# Substitutions in an antibody Fv against glyoxalase

The target is glyoxalase from Actinomycetes.

Target sequence: MAIGELHDVVFDCPDPDALAEFYRQLVGGEILDSDGHWTTLATPRGRVSFQRVDDYSPPKWPGQEHPQQIHLDVKVANLDESEPLVLELGATRLDGAPNGFRVYADPAGHPFCLVTS

Starting Fv, with heavy (HC) and light (LC) chains each numbered sequentially: VH: EVQLVQSGAEVKKPGESLKISCKGSGYIFTLFAIGWVRQMPGKGLEWMGMIKLYSSKIYYSEKFKVQVTISADKSISTAYLQWSSLKASDTAMYYCARITFFISGLMDYWGQGTLVTVSS VL: DIVMTQTPLSLSVTPGQPASISCRSSQSISKSYGNRYLHWYLQKPGQSPQLLIYETSNRFSGVPDRFSGSGSGTDFTLKISRVEAEDVGVYYCMQQHYDYGTFGQGTKVEIK

This is the structural model for those sequences.
């Protein structure tokens, strides 16, 4: 028996509402709450929440100086068709994309991947 | 290409109402904010306020909080700046600008400006 | 409210000579990352303002490398290594750390 249940995956960011809207357009779902410091996105696969951090420092990719500790993989049908759409949303392509996935930074600097499998 | 196109120049009398517009194109309007900036004749830029289109939240500089109303119509990608009762001291150039908030608040694209003249 | 103070308010520069503009905030924008919230704009005569330098030191697209920005804490500087005639205008520093922004008073740059 587990002690509890997963409630949220929480991102630190400078603007919770802006980042929530980015992910809403990327993965779908509905904005549940917004109080200026916290915003929740209810996706089909679970809750992703966004916490305002006043002196926010994004992860640095690649490398280990300010490493990413966790990232999202976002399943898409086609990498070439999806890339211009995520760039239009405000993502930035990062280096080091082998065959079958591509690495991007979200607008707050969090690395995430587009994957086909 | 990102463009912000503002409504044309206005000549008004004190006490009249006014609503000026700023239409964004070439980008996803609801992922950004629109800010408004006043420039009185011969003076510098003053930050008036903004509307975050992704949340519809509106923020005003304390100086302008009771003097103007900021709004938007997302269906036509347009933001508005409105006075219920103009004063001669409202004579100025008014700019809109697109604001990104992902890491920093950055006014990256600006409208051409709307000159508002209020005279008796 | 954060107050942004620019010095000087006016510069008259011989073409080809350097120019330097200071911007000071009334309180520290951030101990570690305040550089991300400080931007510079240029308003050329008869034009809308345009983005010049973002996040203290990054040139916006199309901005010549003679423009550079630096600073931290409360003190920021814009430098033009060799002023050209097209650089005439009013330069504004601006901060927007949270939901509120503030412009400096502007520095008018003219050619002697």
């Amino acid at each position: 028996m587990a002690i509890g249940e997963l409630h949220d995956v929480v991102f630190d960011c400078p603007d919770p509402d802006a980042l929530a809207e980015f992910y809403r357009q990327l993965v779908g779902g509905e904005i549940l709450d917004s109080d200026g410091h916290w915003t929740t996105l209810a996706t089909p696969r679970g809750r992703v929440s966004f916490q305002r951090v006043d002196d926010y420092s994004p992860p640095k990719w690649p490398g280990q100086e300010h490493p990413q500790q966790i990232h999202l993989d976002v399943k898409v049908a086609n990498l070439d068709e999806s890339e211009p759409l995520v760039l239009e949303l405000g993502a930035t392509r990062l280096d080091g994309a082998p065959n079958g996935f591509r690495v991007y930074a979200d607008p707050a600097g969090h690395p995430f991947c587009l994957v086909t499998s | 290409e990102v463009q912000l196109v503002q409504s044309g120049a206005e000549v008004k009398k004190p006490g009249e109402s006014l609503k000026i517009s700023c239409k964004g194109s070439g980008y996803i309007f609801t992922l950004f904010a629109i800010g408004w900036v006043r420039q009185m004749p011969g003076k510098g830029l003053e930050w008036m306020g903004m509307i975050k289109l992704y949340s519809s939240k509106i923020y005003y500089s304390e100086k302008f909080k009771v003097q103007v109303t900021i709004s938007a119509d997302k269906s036509i990608s347009t933001a508005y700046l409105q006075w219920s009762s103009l004063k001669a001291s409202d004579t100025a150039m008014y700019y809109c600008a697109r604001i990104t908030f992902f890491i920093s608040g950055l006014m990256d694209y600006w409208g051409q400006g709307t000159l508002v003249t209020v005279s008796s | 409210d954060i107050v942004m103070t620019q010095t000087p308010l006016s510069l008259s520069v011989t073409p080809g000579q350097p120019a330097s503009i200071s911007c000071r905030s009334s309180q520290s924008i951030s101990k570690s990352y305040g550089n991300r919230y400080l931007h510079w704009y240029l308003q050329k005569p008869g034009q809308s303002p345009q983005l010049l330098i973002y996040e203290t030191s990054n040139r916006f697209s199309g901005v010549p490398d003679r423009f550079s920005g630096s600073g931290s804490g409360t003190d920021f500087t814009l430098k033009i290594s060799r002023v050209e005639a097209e650089d005439v205008g009013v330069y504004y520093c601006m901060q927007q750390h949270y939901d509120y922004g503030t412009f400096g008073q502007g520095t008018k740059v003219e050619i002697k």

All structures and binding outcomes here are computed predictions, not measurements.

## HC p.Thr100Tyr

Carrying HC p.Thr100Tyr, the binder is predicted to bind far worse than the starting design, which serves as the first template. HC Thr100, in CDR-H3, has no steady contact with the target, and the tyrosine mutant cannot be placed on the target reliably. No lost contact of the threonine explains this, though a bulky ring may disturb the loop. Threonine stays.

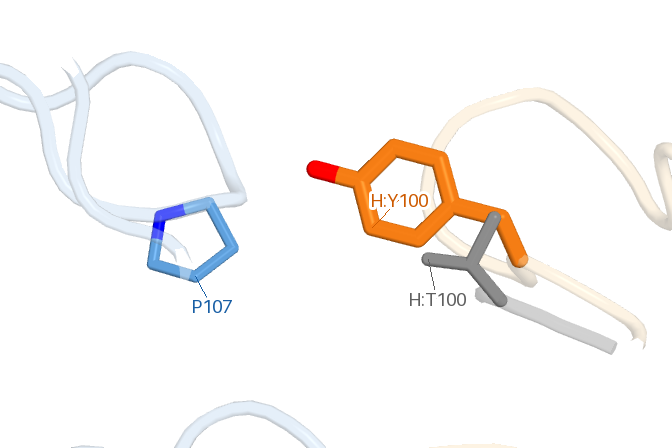
HC p.Thr100Tyr near target Pro107, with the old side chain in gray, the new one in orange and the target in blue. Dashes in these pictures mark polar contacts in a single prediction; the discussion ignores those that don't recur across predictions.

## HC p.Ile103Val

Predicted affinity for HC p.Ile103Val: greatly improved. In CDR-H3, isoleucine only grazes target Pro14 and Pro107, whereas valine packs against target Pro58 and Ala108. CDR-H1 also engages more fully: HC Ile28 reaches target Leu89, HC Thr30 hydrogen-bonds to Gln25, and HC Leu31 meets Phe22. LC Tyr33 and LC Arg36 give up their packing on target Ser57 and Pro58, respectively.

Valine's shape may suit this nonpolar patch better and let the whole Fv settle differently. This mutant becomes the template.

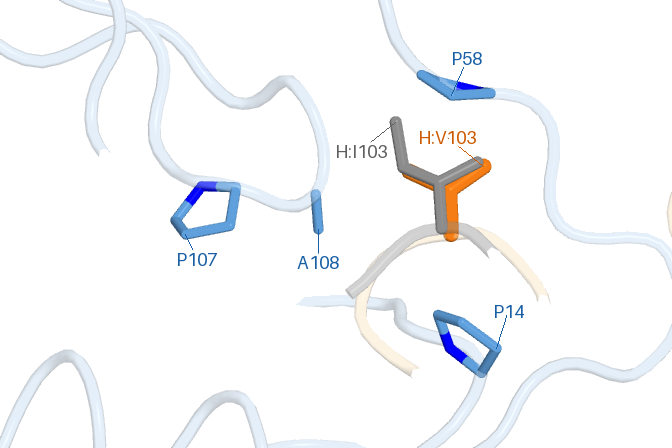
HC p.Ile103Val with target Pro14, Pro58, Pro107 and Ala108.

## HC p.Phe102Gly

HC p.Phe102Gly leaves the binder's modelled hold on the target far looser than the template's. The CDR-H3 phenylalanine lies against target Ala18, Leu19 and Pro107, and with glycine no convincing bound arrangement emerges. Removing the ring probably leaves this hydrophobic surface uncovered, and glycine may also make the loop more flexible. The template is unchanged.

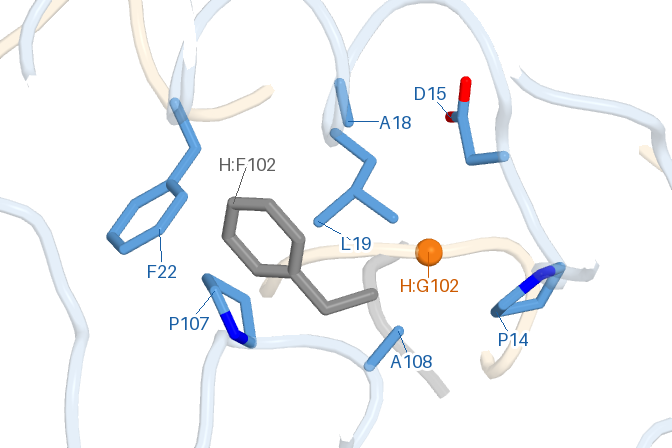
HC p.Phe102Gly among target residues including Ala18, Leu19, Phe22 and Pro107.

## HC p.Leu31Val

HC p.Leu31Val is expected to weaken binding severely. From CDR-H1, leucine rests on the target's helical residues Glu21, Phe22 and Leu89. The valine mutant has no dependable placement, so its contacts cannot be read. Valine is also hydrophobic, but it is shorter and branches nearer the backbone, and it plausibly cannot span the same surface. Leucine is kept.

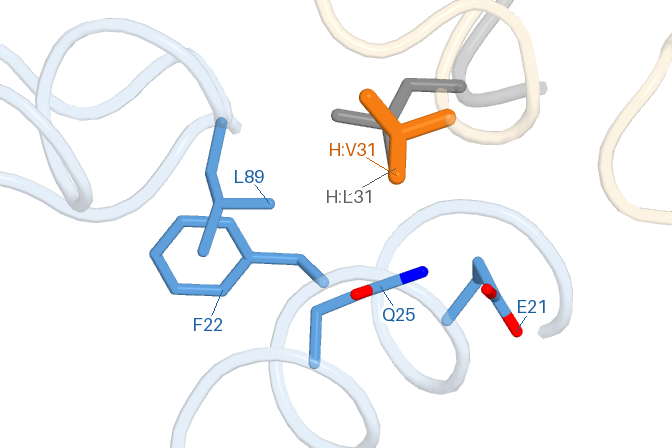
HC p.Leu31Val with target Glu21, Phe22, Gln25 and Leu89.

## LC p.Ser32Tyr

Bottom line on LC p.Ser32Tyr: much poorer predicted binding. The CDR-L1 serine only brushes target Asp55. Tyrosine forms a hydrogen bond with that residue, but it runs backbone to backbone and makes no use of the ring. Meanwhile HC Val103 comes off target Pro58, and LC Tyr33 comes off Asp55. Accommodating the large side chain seems to cost more in packing than the bond returns, and the substitution is dropped.

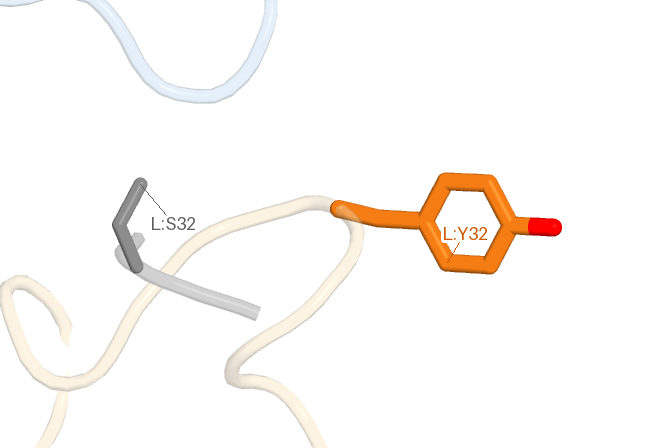
LC p.Ser32Tyr, with the old binder overlaid on the new pose and no target residue near enough to draw.

## LC p.Tyr98Asn

The binder with LC p.Tyr98Asn is a predicted hit comparable to the template. In CDR-L3, tyrosine packs against target Arg52 and Asp54 and hydrogen-bonds to Asp54, while asparagine makes no lasting contact. CDR-L1 gains ground, however: LC Lys31 packs on target Asp55, LC Ser32 makes a backbone hydrogen bond to it, and LC Tyr33 meets target Ser57. Either these gains offset the loss or the tyrosine contributes little. The template retains tyrosine.

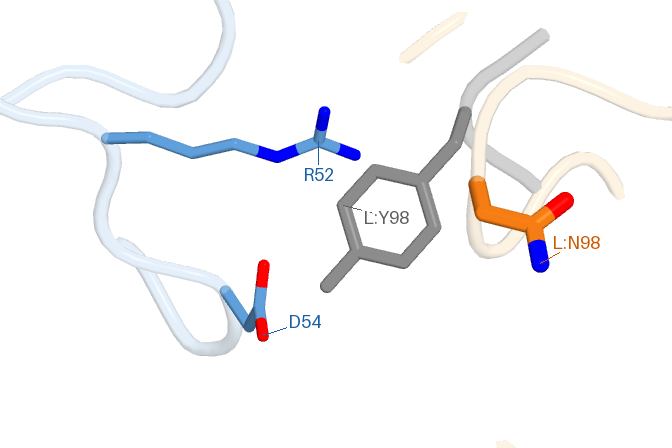
LC p.Tyr98Asn with target Arg52 and Asp54.

## LC p.Arg36Ala

Carrying LC p.Arg36Ala, the binder is computed to bind worse than the template. The long CDR-L1 arginine hydrogen-bonds to the backbone of target Tyr56, which alanine's methyl group cannot do.

The effects extend to the other chain. HC Thr30 loses target Gln25, HC Leu31 loses Phe22 and HC Val103 loses Pro58, while HC Lys52 comes near the like charge of target Arg52. A new backbone hydrogen bond from LC Ser32 to target Asp55 does not make up the difference. The arginine may help orient the Fv, and it stays.

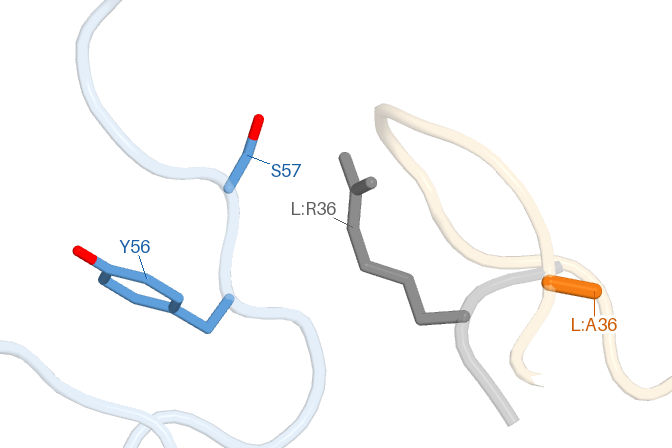
LC p.Arg36Ala with target Tyr56 and Ser57.

## HC p.Val103Leu

Predicted affinity for HC p.Val103Leu: improved. Leucine keeps valine's packing on target Pro58 and Ala108 and extends it to Tyr56. At target Asp55, LC Lys31 gains a backbone hydrogen bond while LC Tyr33 loses its packing.

Size alone cannot explain the result, since the original isoleucine is as large as leucine and fares worse than valine. Shape is the likelier cause: leucine branches farther from the backbone, which may put its bulk where the target has room. This mutant is the new template.

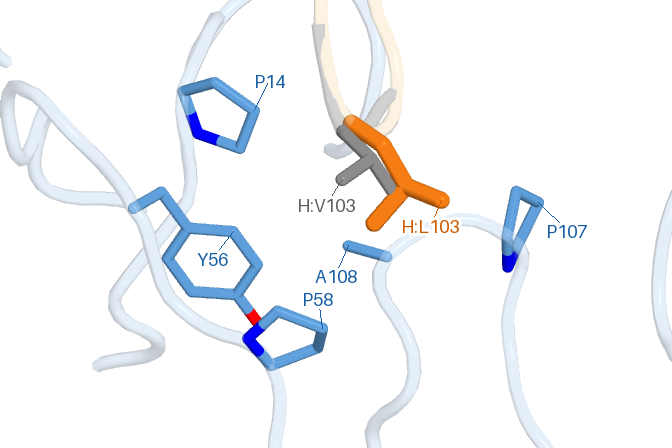
HC p.Val103Leu with target Pro14, Tyr56, Pro58, Pro107 and Ala108.

## HC p.Phe102Ile

HC p.Phe102Ile leaves the predicted grip on the target much looser. In the current template, phenylalanine covers target Ala18, Leu19, Phe22 and Pro107. Isoleucine retains only Pro107. HC Leu103 also loses target Tyr56 and Ala108, and HC Leu31 loses Phe22.

The light chain's gains do not compensate: LC Tyr33 meets target Ser57, LC Arg36 meets Pro58, and LC Asp99 forms a salt bridge with Arg52. Together with the glycine mutant, this suggests that the site needs the reach and flat face of a ring, beyond hydrophobicity alone. Phenylalanine stays.

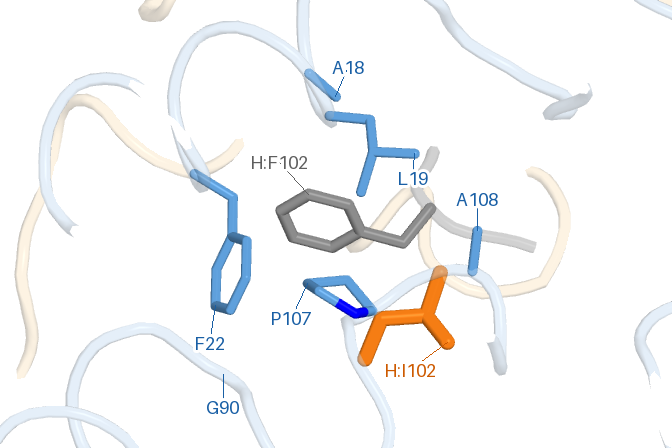
HC p.Phe102Ile among target residues including Ala18, Leu19, Phe22 and Pro107.

## HC p.Ser55Asn

HC p.Ser55Asn is expected to improve binding. The CDR-H2 serine sits against target Asp17. Asparagine preserves that contact and adds a hydrogen bond to the same residue, with no contact changes elsewhere. Its longer side chain likely brings an amide donor within reach of the aspartate. The substitution joins HC Leu103 in the template.

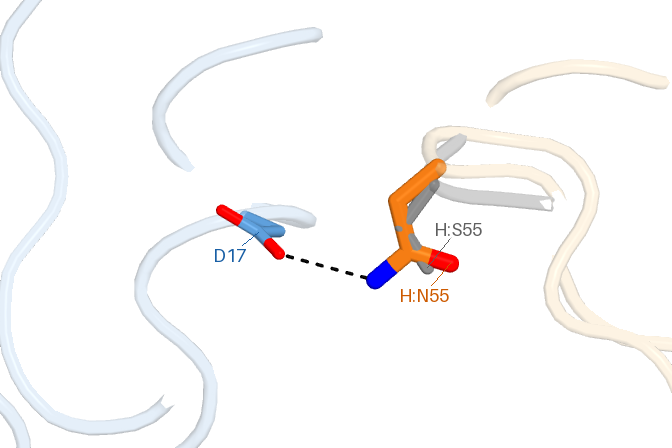
HC p.Ser55Asn with target Asp17.

## HC p.Thr100Tyr on the updated template

Bottom line on HC p.Thr100Tyr in this background: far poorer computed binding. Threonine again has no stable target contact, and tyrosine merely skims target Gly90 and Pro107. Its neighbours shift: HC Phe102 picks up target Pro14 and Ala108, but HC Phe101 leaves Asp15. In CDR-H1, HC Thr30 loses target Gln25 and HC Leu31 loses Phe22.

A large penalty in both backgrounds suggests that this position supports the arrangement of the loops and has little room for a ring. Threonine is retained.

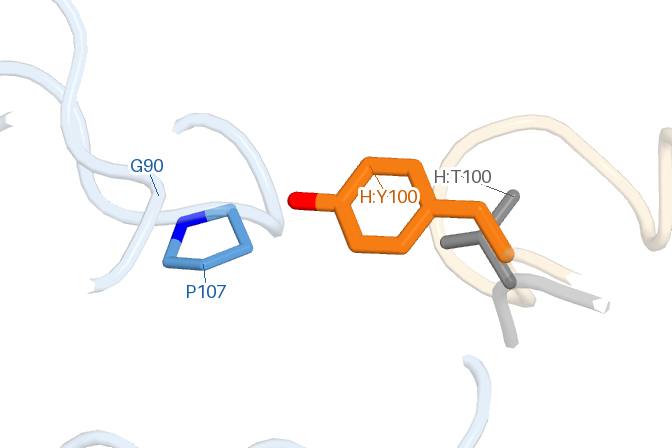
HC p.Thr100Tyr with target Gly90 and Pro107.

## HC p.Phe101Val

The binder with HC p.Phe101Val is predicted to be a far weaker hit than the template. This CDR-H3 phenylalanine packs against target Asp15, whereas valine hardly reaches Asp15 or Ala18. HC Phe102 trades target Phe22 for Pro14 and Ala108, HC Leu31 also loses Phe22, and HC Leu103 loses Tyr56. Besides making its own contact, the ring appears to brace the neighbouring hydrophobic residues. The substitution is not carried forward.

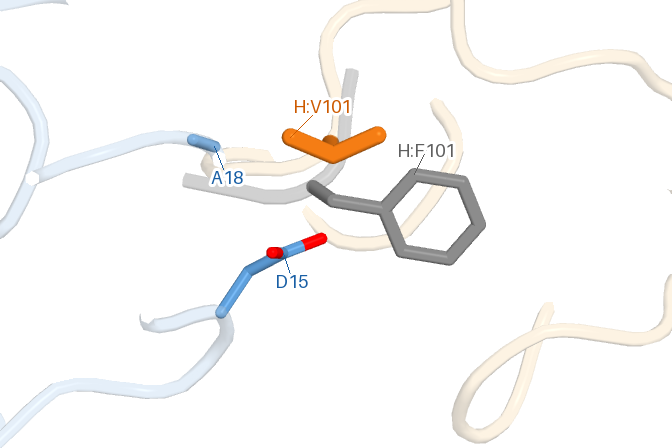
HC p.Phe101Val with target Asp15 and Ala18.

## HC p.Lys52Val

Carrying HC p.Lys52Val, the binder is modelled as binding far worse than the template. The CDR-H2 lysine forms a salt bridge with target Asp15, and the valine mutant yields no trustworthy complex. A short, uncharged side chain cannot pair with the carboxylate, which probably accounts for the loss on this acidic stretch of the target. Lysine stays.

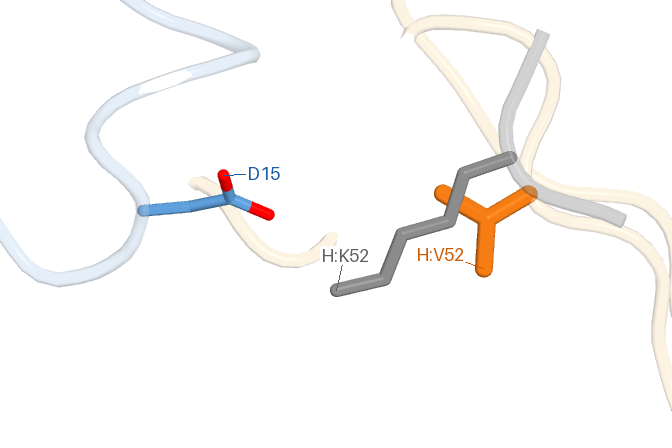
HC p.Lys52Val with target Asp15.

## LC p.Tyr98Phe

Predicted affinity for LC p.Tyr98Phe: essentially unaltered. Without the hydroxyl, the residue loses its hydrogen bond and packing with target Asp54, but the ring remains on Arg52 and now meets Pro14. Since asparagine is also tolerated here, neither the ring nor the bond to Asp54 seems essential. The template keeps tyrosine.

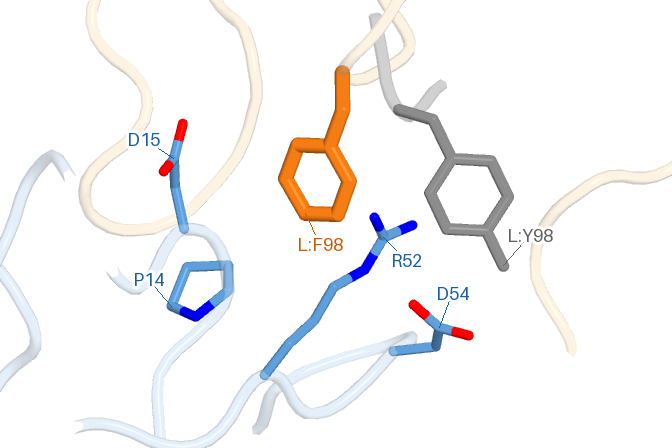
LC p.Tyr98Phe with target Pro14, Asp15, Arg52 and Asp54.

## HC p.Tyr54Asp

HC p.Tyr54Asp leaves the computed hold on the target far looser than the template's. The CDR-H2 tyrosine hydrogen-bonds to target Asp15 and lies across Asp15, Asp17, Ala18 and Glu21. With aspartate, the binder's position is uncertain. The substitution removes a broad packing surface and introduces a negative charge facing acidic residues. Both probably hurt, though this mutant cannot separate them. Tyrosine is kept.

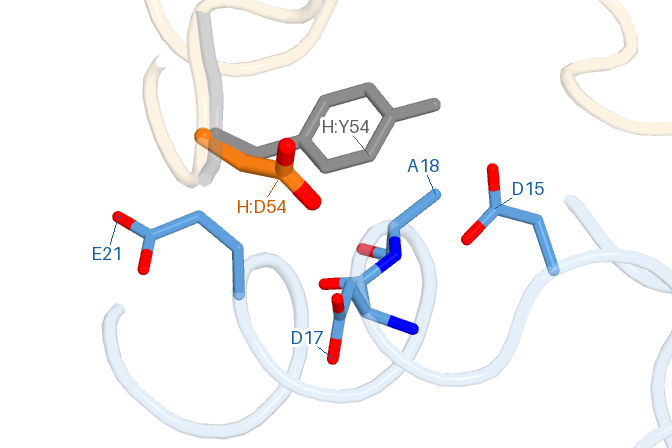
HC p.Tyr54Asp, overlaid on the earlier design's pose, with target Asp15, Asp17, Ala18 and Glu21.

## The final design

The best design carries HC p.Ile103Leu, reached by way of valine, and HC p.Ser55Asn. It is predicted to bind far better than the starting Fv, and its interface is modelled with confidence.

Final sequence: VH: EVQLVQSGAEVKKPGESLKISCKGSGYIFTLFAIGWVRQMPGKGLEWMGMIKLYNSKIYYSEKFKVQVTISADKSISTAYLQWSSLKASDTAMYYCARITFFLSGLMDYWGQGTLVTVSS VL: DIVMTQTPLSLSVTPGQPASISCRSSQSISKSYGNRYLHWYLQKPGQSPQLLIYETSNRFSGVPDRFSGSGSGTDFTLKISRVEAEDVGVYYCMQQHYDYGTFGQGTKVEIK

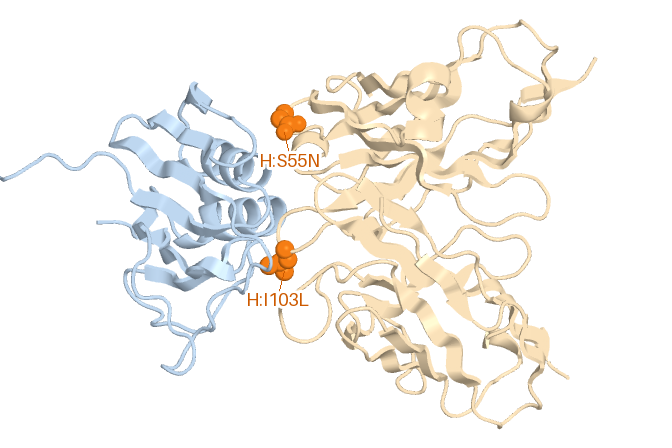
The final complex, with the target in pale blue, the binder in pale orange and the side chains that differ from the start as orange spheres.

## What this target wants from a binder

The predictions favor hydrophobic side chains of particular shapes in the heavy chain. HC Phe102 covers target Ala18, Leu19, Phe22 and Pro107, with HC Phe101 beside it on Asp15. At HC 103, leucine reaches target Tyr56, Pro58 and Ala108 and is preferred to valine, which is much preferred to isoleucine. HC Leu31 extends the packing to target Glu21, Phe22 and Leu89.

Against the acidic stretch at target Asp15 and Asp17, they favor a positive charge at HC 52, a hydrogen-bonding aromatic ring at HC 54 and an amide at HC 55. In the light chain, they favor a long donor, LC Arg36, for the backbone of target Tyr56, while nearby CDR-L1 residues hydrogen-bond to target Asp55. LC 98 is permissive, accepting tyrosine, phenylalanine or asparagine.

The predictions disfavor tyrosine at HC 100 or LC 32, smaller side chains at HC 31, 101 or 102, loss of the basic residues at HC 52 or LC 36, and an acidic residue at HC 54.